Side-chain recognition between a nanobody and a DUF3874 protein

The target, a DUF3874 domain-containing protein from Bacteroidaceae: MEEGVEFEVLVLQQYCEQWLPAKEVTDYTVFKTSQQIQDELSEMVDISINDITFNLLKIGFKIAINPEGKPAWMMQRR

The starting binder, a nanobody: EVQLVESGGGVVQPGGSLRLSCAASGSSISTYDLYWYRQAAGIERELIATIFTDGYTKYVDSVKGRFTISRDNSENTMYLQMNSLRAEDTGLYYCAALRVTDGFFREYWGQGTLVTVSS

Predicted structure:
Amino acid sequence: MEEGVEFEVLVLQQYCEQWLPAKEVTDYTVFKTSQQIQDELSEMVDISINDITFNLLKIGFKIAINPEGKPAWMMQRR
Amino acid sequence: EVQLVESGGGVVQPGGSLRLSCAASGSSISTYDLYWYRQAAGIERELIATIFTDGYTKYVDSVKGRFTISRDNSENTMYLQMNSLRAEDTGLYYCAALRVTDGFFREYWGQGTLVTVSS
């Protein structure tokens, strides 16, 4: 795999270093949809929803239905 | 309402090959992203490969170039071709199907098929 192809993934990995995977919903749980993550990173990289999904699953993040009824990643700030 | 059943596991020597199957029933898998995970003794289950609904594939570094994920919608089945097997590939292999849409999330798992790579 070429280094240039992996730049978007490196930026996503750095973003994910701010967060811990959450196993359950608590008062500290932050929900982020894949679209929200893509939008937050858009000033730096253009990364697909598929790449976000793959890499977050690889790290160990889990999806749940957020309070607005949408699928979102369960996170907790470090 | 998707049931997944893995098969094709077995004992193989280092450097050998196996092809795993994940047969689905109940509903078509054509709208699901499909995944292979594996679990070695004492370790959490780890993602190894995925094939998305658009046909795009991704692999973790440890299997890249050796494993190939594929799907056959006419047989409602996903496959994992495993080549150049190593001892560290030993484990229980699970398939999973995931569909995430606006307001909807479904996740299904198989029961696993055992792969042993040993001299």
């Amino acid at each position: 795999m070429e280094e240039g192809v992996e730049f978007e993934v490196l930026v996503l990995q750095q973003y994910c270093e701010q967060w811990l995977p959450a196993k359950e919903v608590t008062d500290y749980t932050v929900f982020k949809t894949s679209q929200q993550i893509q939008d937050e990173l858009s000033e730096m990289v253009d990364i697909s929803i598929n790449d976000i999904t793959f890499n977050l699953l690889k790290i160990g993040f889990k999806i749940a239905i957020n309070p607005e009824g949408k699928p979102a990643w369960m996170m907790q700030r470090r | 309402e998707v049931q997944l059943v893995e098969s094709g596991g077995g004992v193989v020597q280092p450097g050998g090959s196996l092809r795993l199957s994940c047969a689905a029933s109940g509903s078509s898998i054509s709208t699901y992203d499909l995944y292979w995970y594996r679990q070695a003794a004492g370790i959490e289950r780890e993602l190894i490969a995925t094939i998305f609904t658009d046909g795009y594939t991704k692999y973790v570094d440890s299997v890249k170039g050796r494993f190939t994920i594929s799907r056959d919608n006419s047989e409602n089945t996903m496959y994992l071709q495993m080549n150049s097997l190593r001892a560290e590939d030993t484990g229980l292999y699970y398939c999973a199907a995931l569909r995430v849409t606006d307001g909807f999330f479904r996740e299904y798992w198989g029961q696993g098929t055992l792969v042993t790579v040993s001299s």

The site had a helical face, where target Phe54 and Leu57 lay among Asn50, Asp51, Thr53 and Lys58, and a strand region including Ile63, Lys70 and Pro71. On the helical face, binder framework residues Leu47 and Val60 packed alongside Tyr35 of CDR1 and Thr50, Phe52 and Lys58 of CDR2. The binder's CDR3 met the strands through Val100, Asp102 and Phe105. Numbering is sequential along each chain and follows no antibody scheme.

All structures and outcomes here were computed, not measured. Each mutant was made from, and compared with, the best binder so far, called the incumbent.

The first mutant combined Tyr35 to Arg with Lys58 to Gln, and the modelled interaction became far weaker. Tyr35 had rested on target Leu57, while binder Lys58 had formed a salt bridge with target Asp51 and lain against Phe54. The mutant could not be placed reliably on the target, and neither edit could be blamed alone.

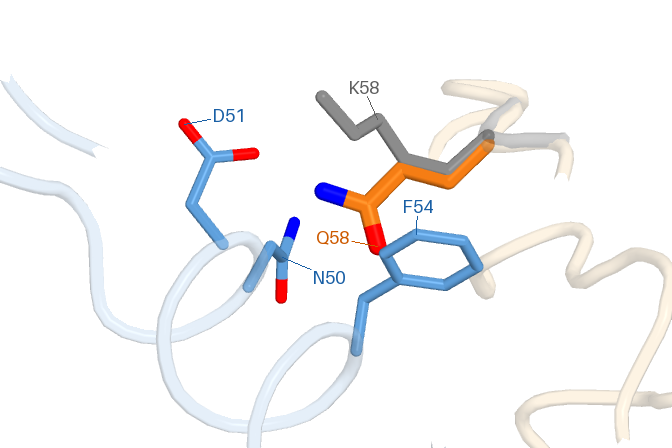
Lys58 to Gln, overlaid on the incumbent's pose, with the old side chain gray, the new one orange, and target Asn50, Asp51 and Phe54 blue. Throughout, dashed lines are the polar contacts of just the one model drawn; the text follows the consensus of the predictions, so the two can differ.

Gly103 to Asp, in CDR3, was computed to be favorable. Glycine had only grazed target Gly69, Lys70 and Pro71, whereas aspartate formed a salt bridge with Lys70. Binder Asp102 gave up its own bridge to that lysine, and Val100 gained packing on target Ile63. Position 103 may have presented the charge better in this loop. The mutant became the incumbent.

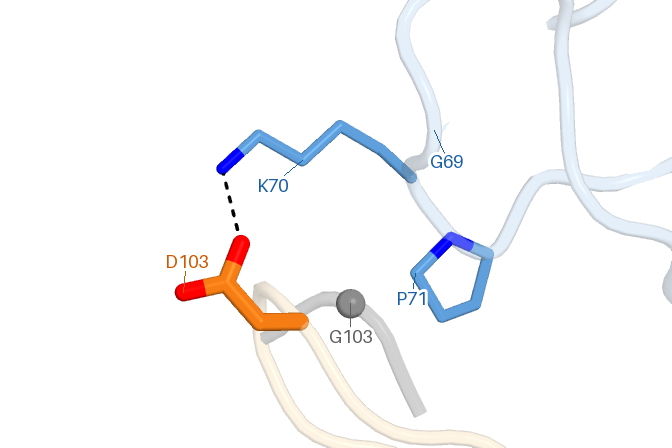
Gly103 to Asp, with target Gly69, Lys70 and Pro71.

Phe52 to Leu together with Asp103 to Glu weakened the modelled interaction. Leucine still packed against target Asn50, but glutamate, with the same charge on a longer arm, did not keep the bridge to Lys70. Binder Tyr56 gained a hydrogen bond to target Asp51, and binder Val100 left Ile63. Either edit could have caused the decline.

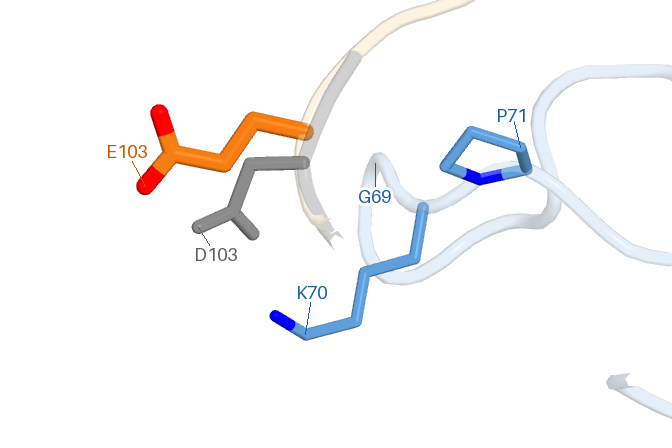
Asp103 to Glu, with target Gly69, Lys70 and Pro71.

Pairing Thr101 to Met with Phe105 to Val left the predicted interaction about the same, and the incumbent stayed. Either residue at 101 merely brushed target Pro71. Valine at 105 reached target Ile63 and Pro71 as phenylalanine had, suggesting that this nonpolar patch did not require a ring.

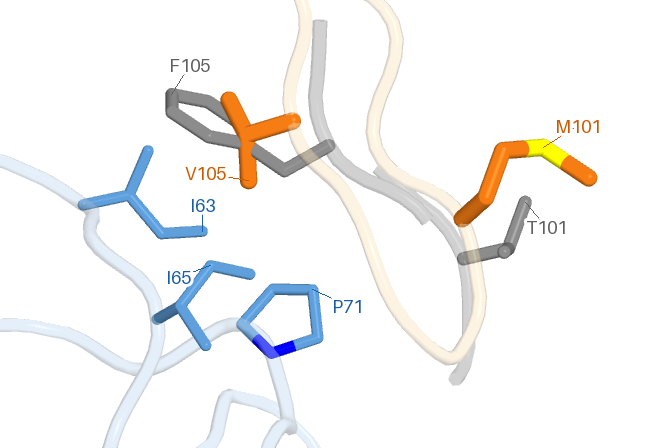
Phe105 to Val and Thr101 to Met, with target Ile63, Ile65 and Pro71.

Asp102 to Leu was computed to be neutral and was not kept. No longer in a salt bridge, Asp102 only skirted target Lys70 and Pro71, and leucine did likewise. Binder Val100 lost its packing on target Ile63 at no evident cost.

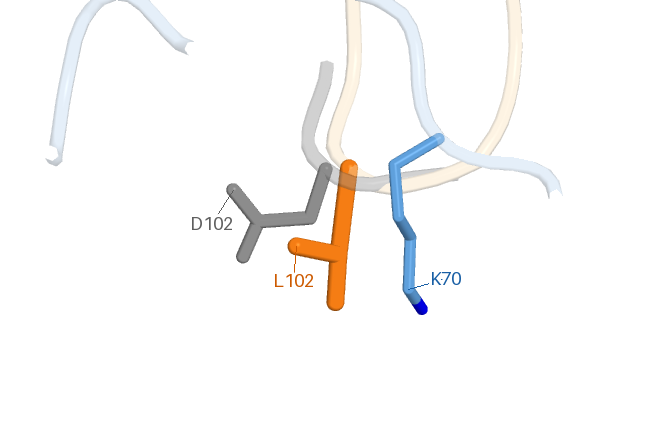
Asp102 to Leu, beside target Lys70.

Changing binder Lys58 to Asn made the modelled interaction weaker. No dependable structure emerged for this mutant, but a short, neutral amide would be expected to give up the salt bridge to target Asp51 and to offer less hydrocarbon surface to Phe54.

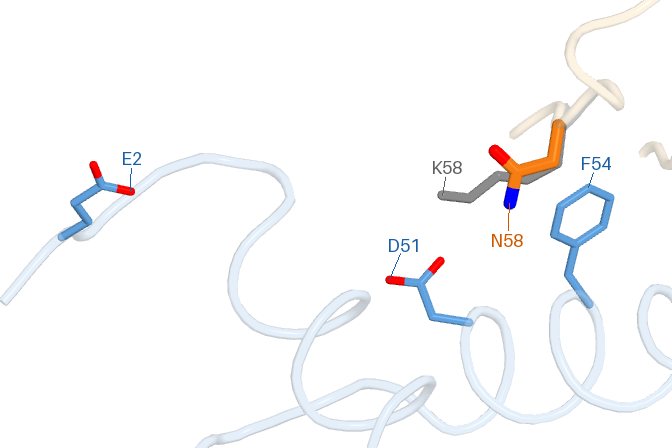
Lys58 to Asn, with target Glu2, Asp51 and Phe54.

With Asp102 to Asn, the predicted interaction was essentially unchanged, as was the incumbent. The amide remained at the fringe of target Lys70 and Pro71, and binder Val100 again came away from Ile63. Like the leucine mutant, this one implied that the charge at 102 was dispensable with Asp103 present.

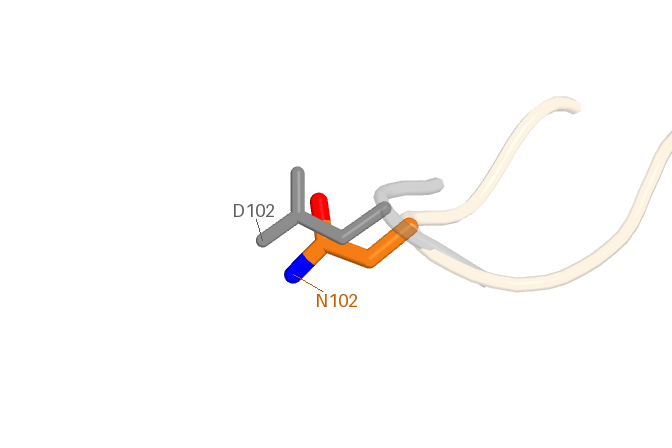
Asp102 to Asn, with no target residue near enough to draw.

Tyr56 to Ser in CDR2 and Phe104 to Ser in CDR3 together strengthened the modelled interaction. Both rings had been peripheral, Tyr56 near target Asp51 and Phe104 near Pro71. The serines were peripheral too, Ser56 near target Asn50 and Ser104 near Ile65 and Pro71, and binder Val100 lost its packing on Ile63. These contacts did not explain the gain or show which edit supplied it. Both serines were carried forward.

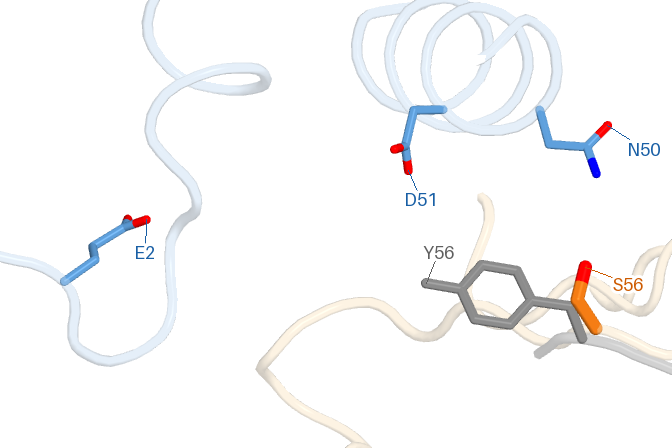
Tyr56 to Ser, with target Glu2, Asn50 and Asp51.

Phe52 to Ser was computed to be strongly unfavorable. The ring had lain against target Asn50, which serine scarcely reached. Binder Lys58 picked up packing on Asn50, but this apparently could not replace the broad surface of the phenylalanine.

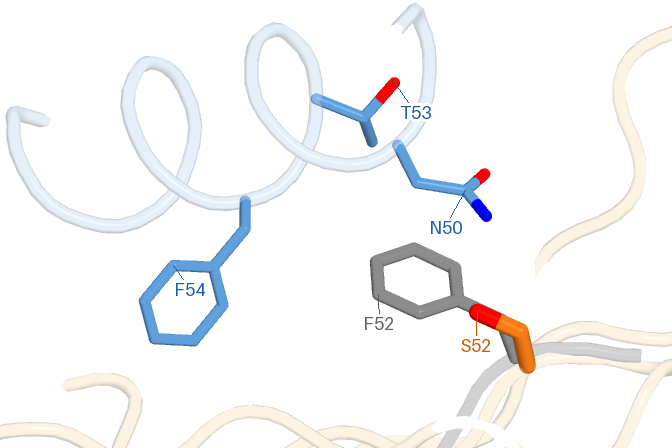
Phe52 to Ser, with target Asn50, Thr53 and Phe54.

The modelled interaction grew stronger with Tyr35 to His. The smaller ring made only glancing contact with target Leu57, where tyrosine had packed, and binder Leu98 of CDR3 now settled against that residue. Histidine may have left room for a better fit between the leucines. This mutant became the incumbent.

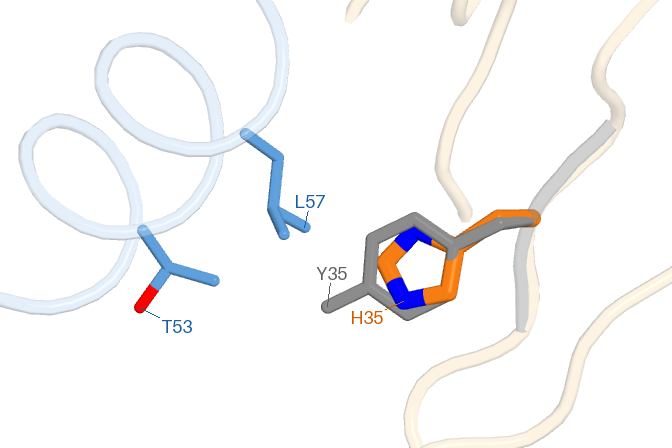
Tyr35 to His, with target Thr53 and Leu57.

A mutant carrying Phe52 to Leu and Lys58 to Ser had a far weaker modelled interaction. In the incumbent, Phe52 covered target Asn50 and Thr53, while binder Lys58 ran along Asn50, Asp51 and Phe54 and paired with the Asp51 charge. Shortening both probably removed much of the hold on the helix, although the mutant's placement was too uncertain to show this.

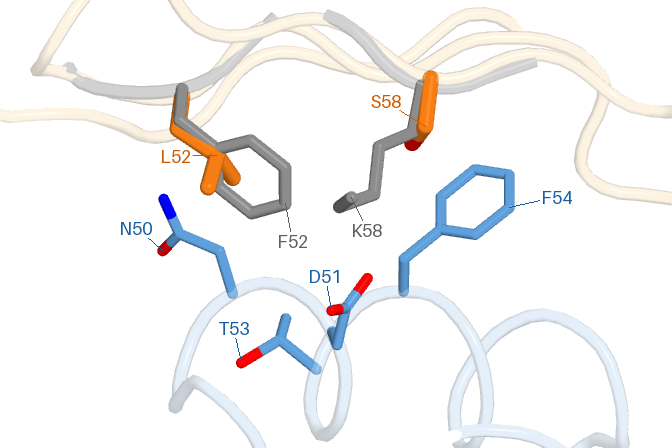
Lys58 to Ser and Phe52 to Leu, overlaid on the incumbent's pose, with target Asn50, Asp51, Thr53 and Phe54.

Phe105 to Val, now alone, made little difference to the predicted interaction and was not retained. Valine kept the contacts with target Ile63 and Pro71 and added Ala64. Binder Leu98 shifted from target Leu57 to Ile63, which binder Val100 also reached. The nonpolar side chains of CDR3 seemed able to rearrange into a comparable fit.

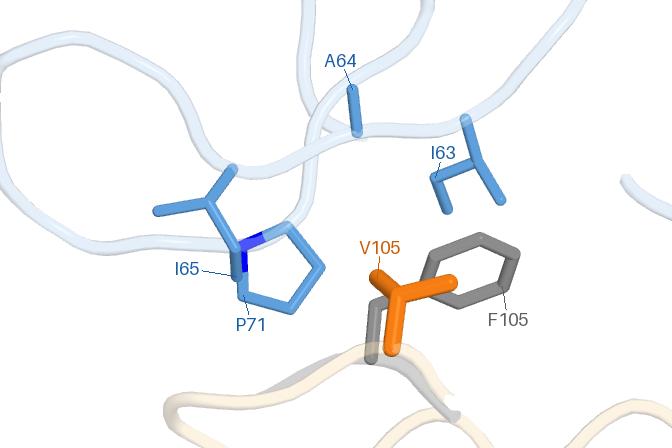
Phe105 to Val, with target Ile63, Ala64, Ile65 and Pro71.

The combination of Phe52 to Tyr and Asp103 to Ser was computed to be unfavorable. Tyrosine stayed on target Asn50 and hydrogen-bonded to its backbone, but no longer packed against Thr53. Asp103 had no salt bridge in this incumbent and, like the serine replacing it, only brushed target Ile65, Gly69 and Pro71. Lost packing or lost charge may have outweighed the new hydrogen bond.

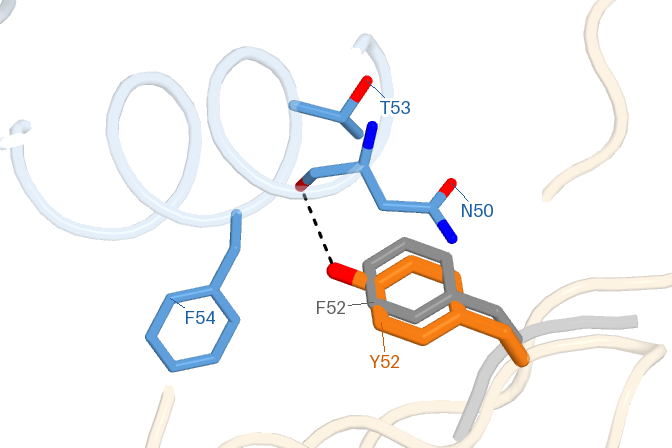
Phe52 to Tyr, with target Asn50, Thr53 and Phe54.

Phe52 to Ala made the modelled interaction much weaker. A methyl group hardly reached target Asn50 and left Thr53 behind, and binder Leu98 came off target Leu57. Since small polar and small nonpolar replacements both fared badly, the missing bulk was the likely cause.

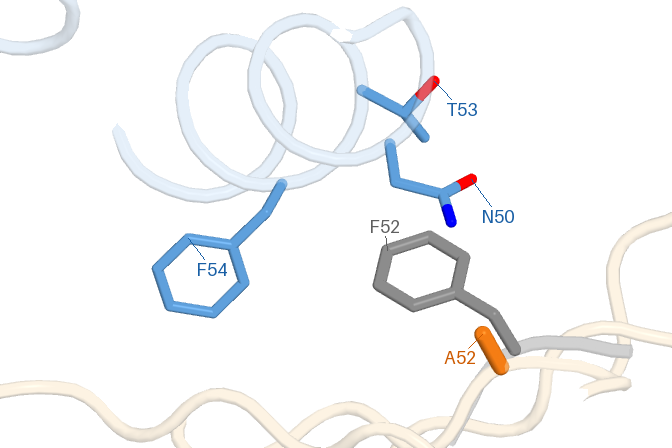
Phe52 to Ala, with target Asn50, Thr53 and Phe54.

The predicted interaction held level when Asp102 to Gly was combined with Phe105 to Tyr, so neither edit was adopted. Position 102 stayed at the margin of target Lys70 and Pro71. Tyrosine at 105 retained packing on target Ile63 but not Pro71, consistent with a tolerant patch.

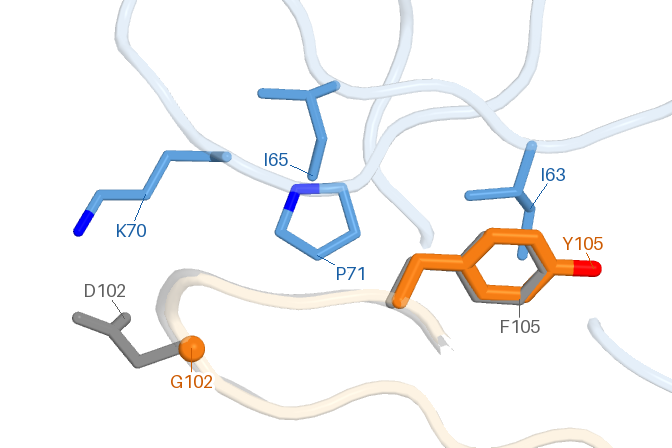
Phe105 to Tyr and Asp102 to Gly, with target Ile63, Ile65, Lys70 and Pro71.

Val100 to Tyr with Phe105 to Leu was computed to be about neutral, and the incumbent stood. Tyr100 kept valine's contact with target Pro71, spread onto Ile63, and both packed against and hydrogen-bonded to Ser34 and Thr53. Leu105 added target Ala64 and Ile65, and binder Asp103 regained its bridge to Lys70, while binder Leu98 left Leu57. The richer interface brought no predicted advantage, perhaps because that loss and the cost of taking polar groups out of water offset the gains.

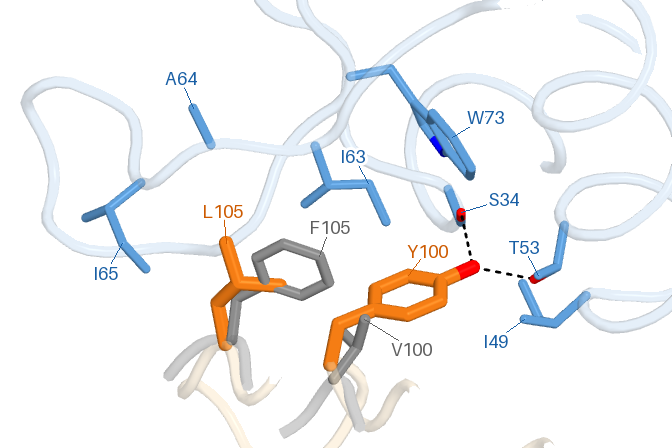
Val100 to Tyr and Phe105 to Leu, with target Ser34, Ile49, Thr53, Ile63, Ala64, Ile65 and Trp73.

Asp33 to Asn and His35 to Tyr, both in CDR1, greatly weakened the modelled interaction. Tyrosine returned to target Leu57, binder Leu98 lost its place there, and binder Phe52 lost target Thr53. This fitted the idea that tyrosine crowded its neighbors. Neither residue at 33 made a steady target contact, but an indirect effect of removing that charge could not be excluded.

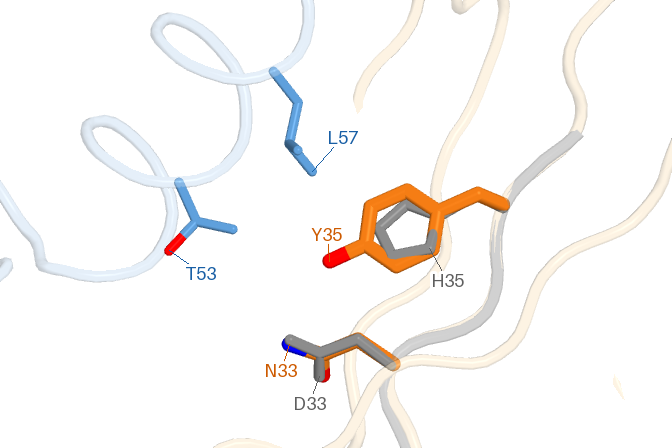
His35 to Tyr and Asp33 to Asn, with target Thr53 and Leu57.

Changing binder Lys58 to Phe was computed to be highly unfavorable. The ring still packed against target Asp51 and Phe54, but the salt bridge and the contact with Asn50 were gone. Nonpolar bulk beside a carboxylate was apparently a poor substitute for a complementary charge.

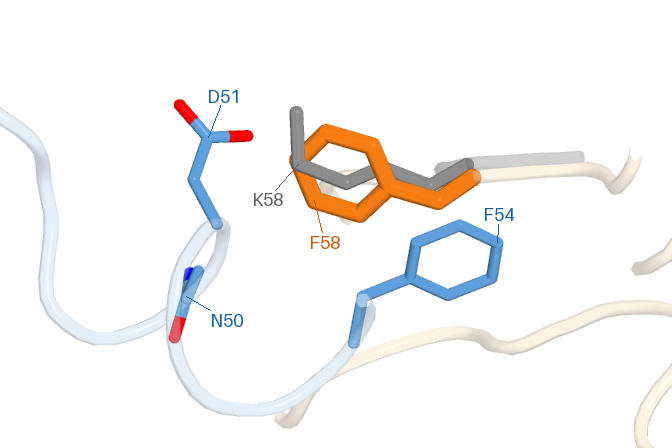
Lys58 to Phe, with target Asn50, Asp51 and Phe54.

The best design of the series carried Tyr35 to His, Tyr56 to Ser, Gly103 to Asp and Phe104 to Ser. Its modelled interaction was far stronger than that of the starting binder, and its interface was predicted with confidence.

Its sequence: EVQLVESGGGVVQPGGSLRLSCAASGSSISTYDLHWYRQAAGIERELIATIFTDGSTKYVDSVKGRFTISRDNSENTMYLQMNSLRAEDTGLYYCAALRVTDDSFREYWGQGTLVTVSS

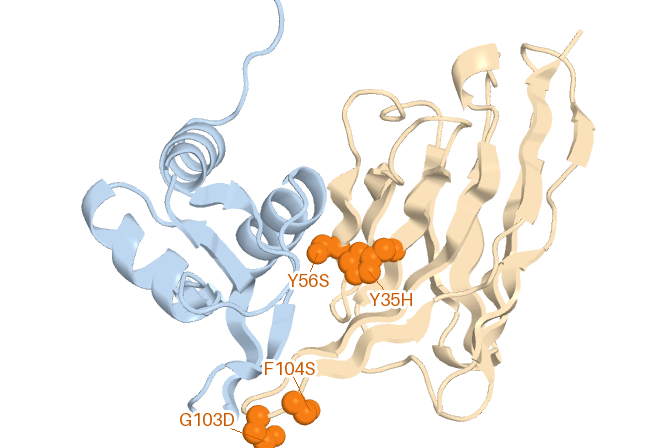
The whole final complex, with the target pale blue, the binder pale orange, and side chains that differ from the start as orange spheres.

The predictions were most selective on the target's helical face. They favored lysine at binder position 58, offering a charge to Asp51 and a hydrocarbon stem to Phe54, and phenylalanine at 52, covering Asn50 and Thr53. Histidine was preferred to tyrosine at 35, with binder Leu98 meeting target Leu57. Binder Leu47, Thr50 and Val60 completed the packing around target Phe54, Leu57 and Lys58, but were never varied.

At the strands, the predictions accepted several aliphatic or aromatic side chains at binder positions 100 and 105 against Ile63 and Pro71, and were indifferent to the edits at 101 and 102. They favored aspartate over glycine at 103, although its bridge to target Lys70 came and went, and they favored serines at the peripheral positions 56 and 104 when introduced together. On this evidence, the things to avoid were an uncharged residue at 58, a small one at 52, and the assumption that additional contacts must mean stronger predicted binding.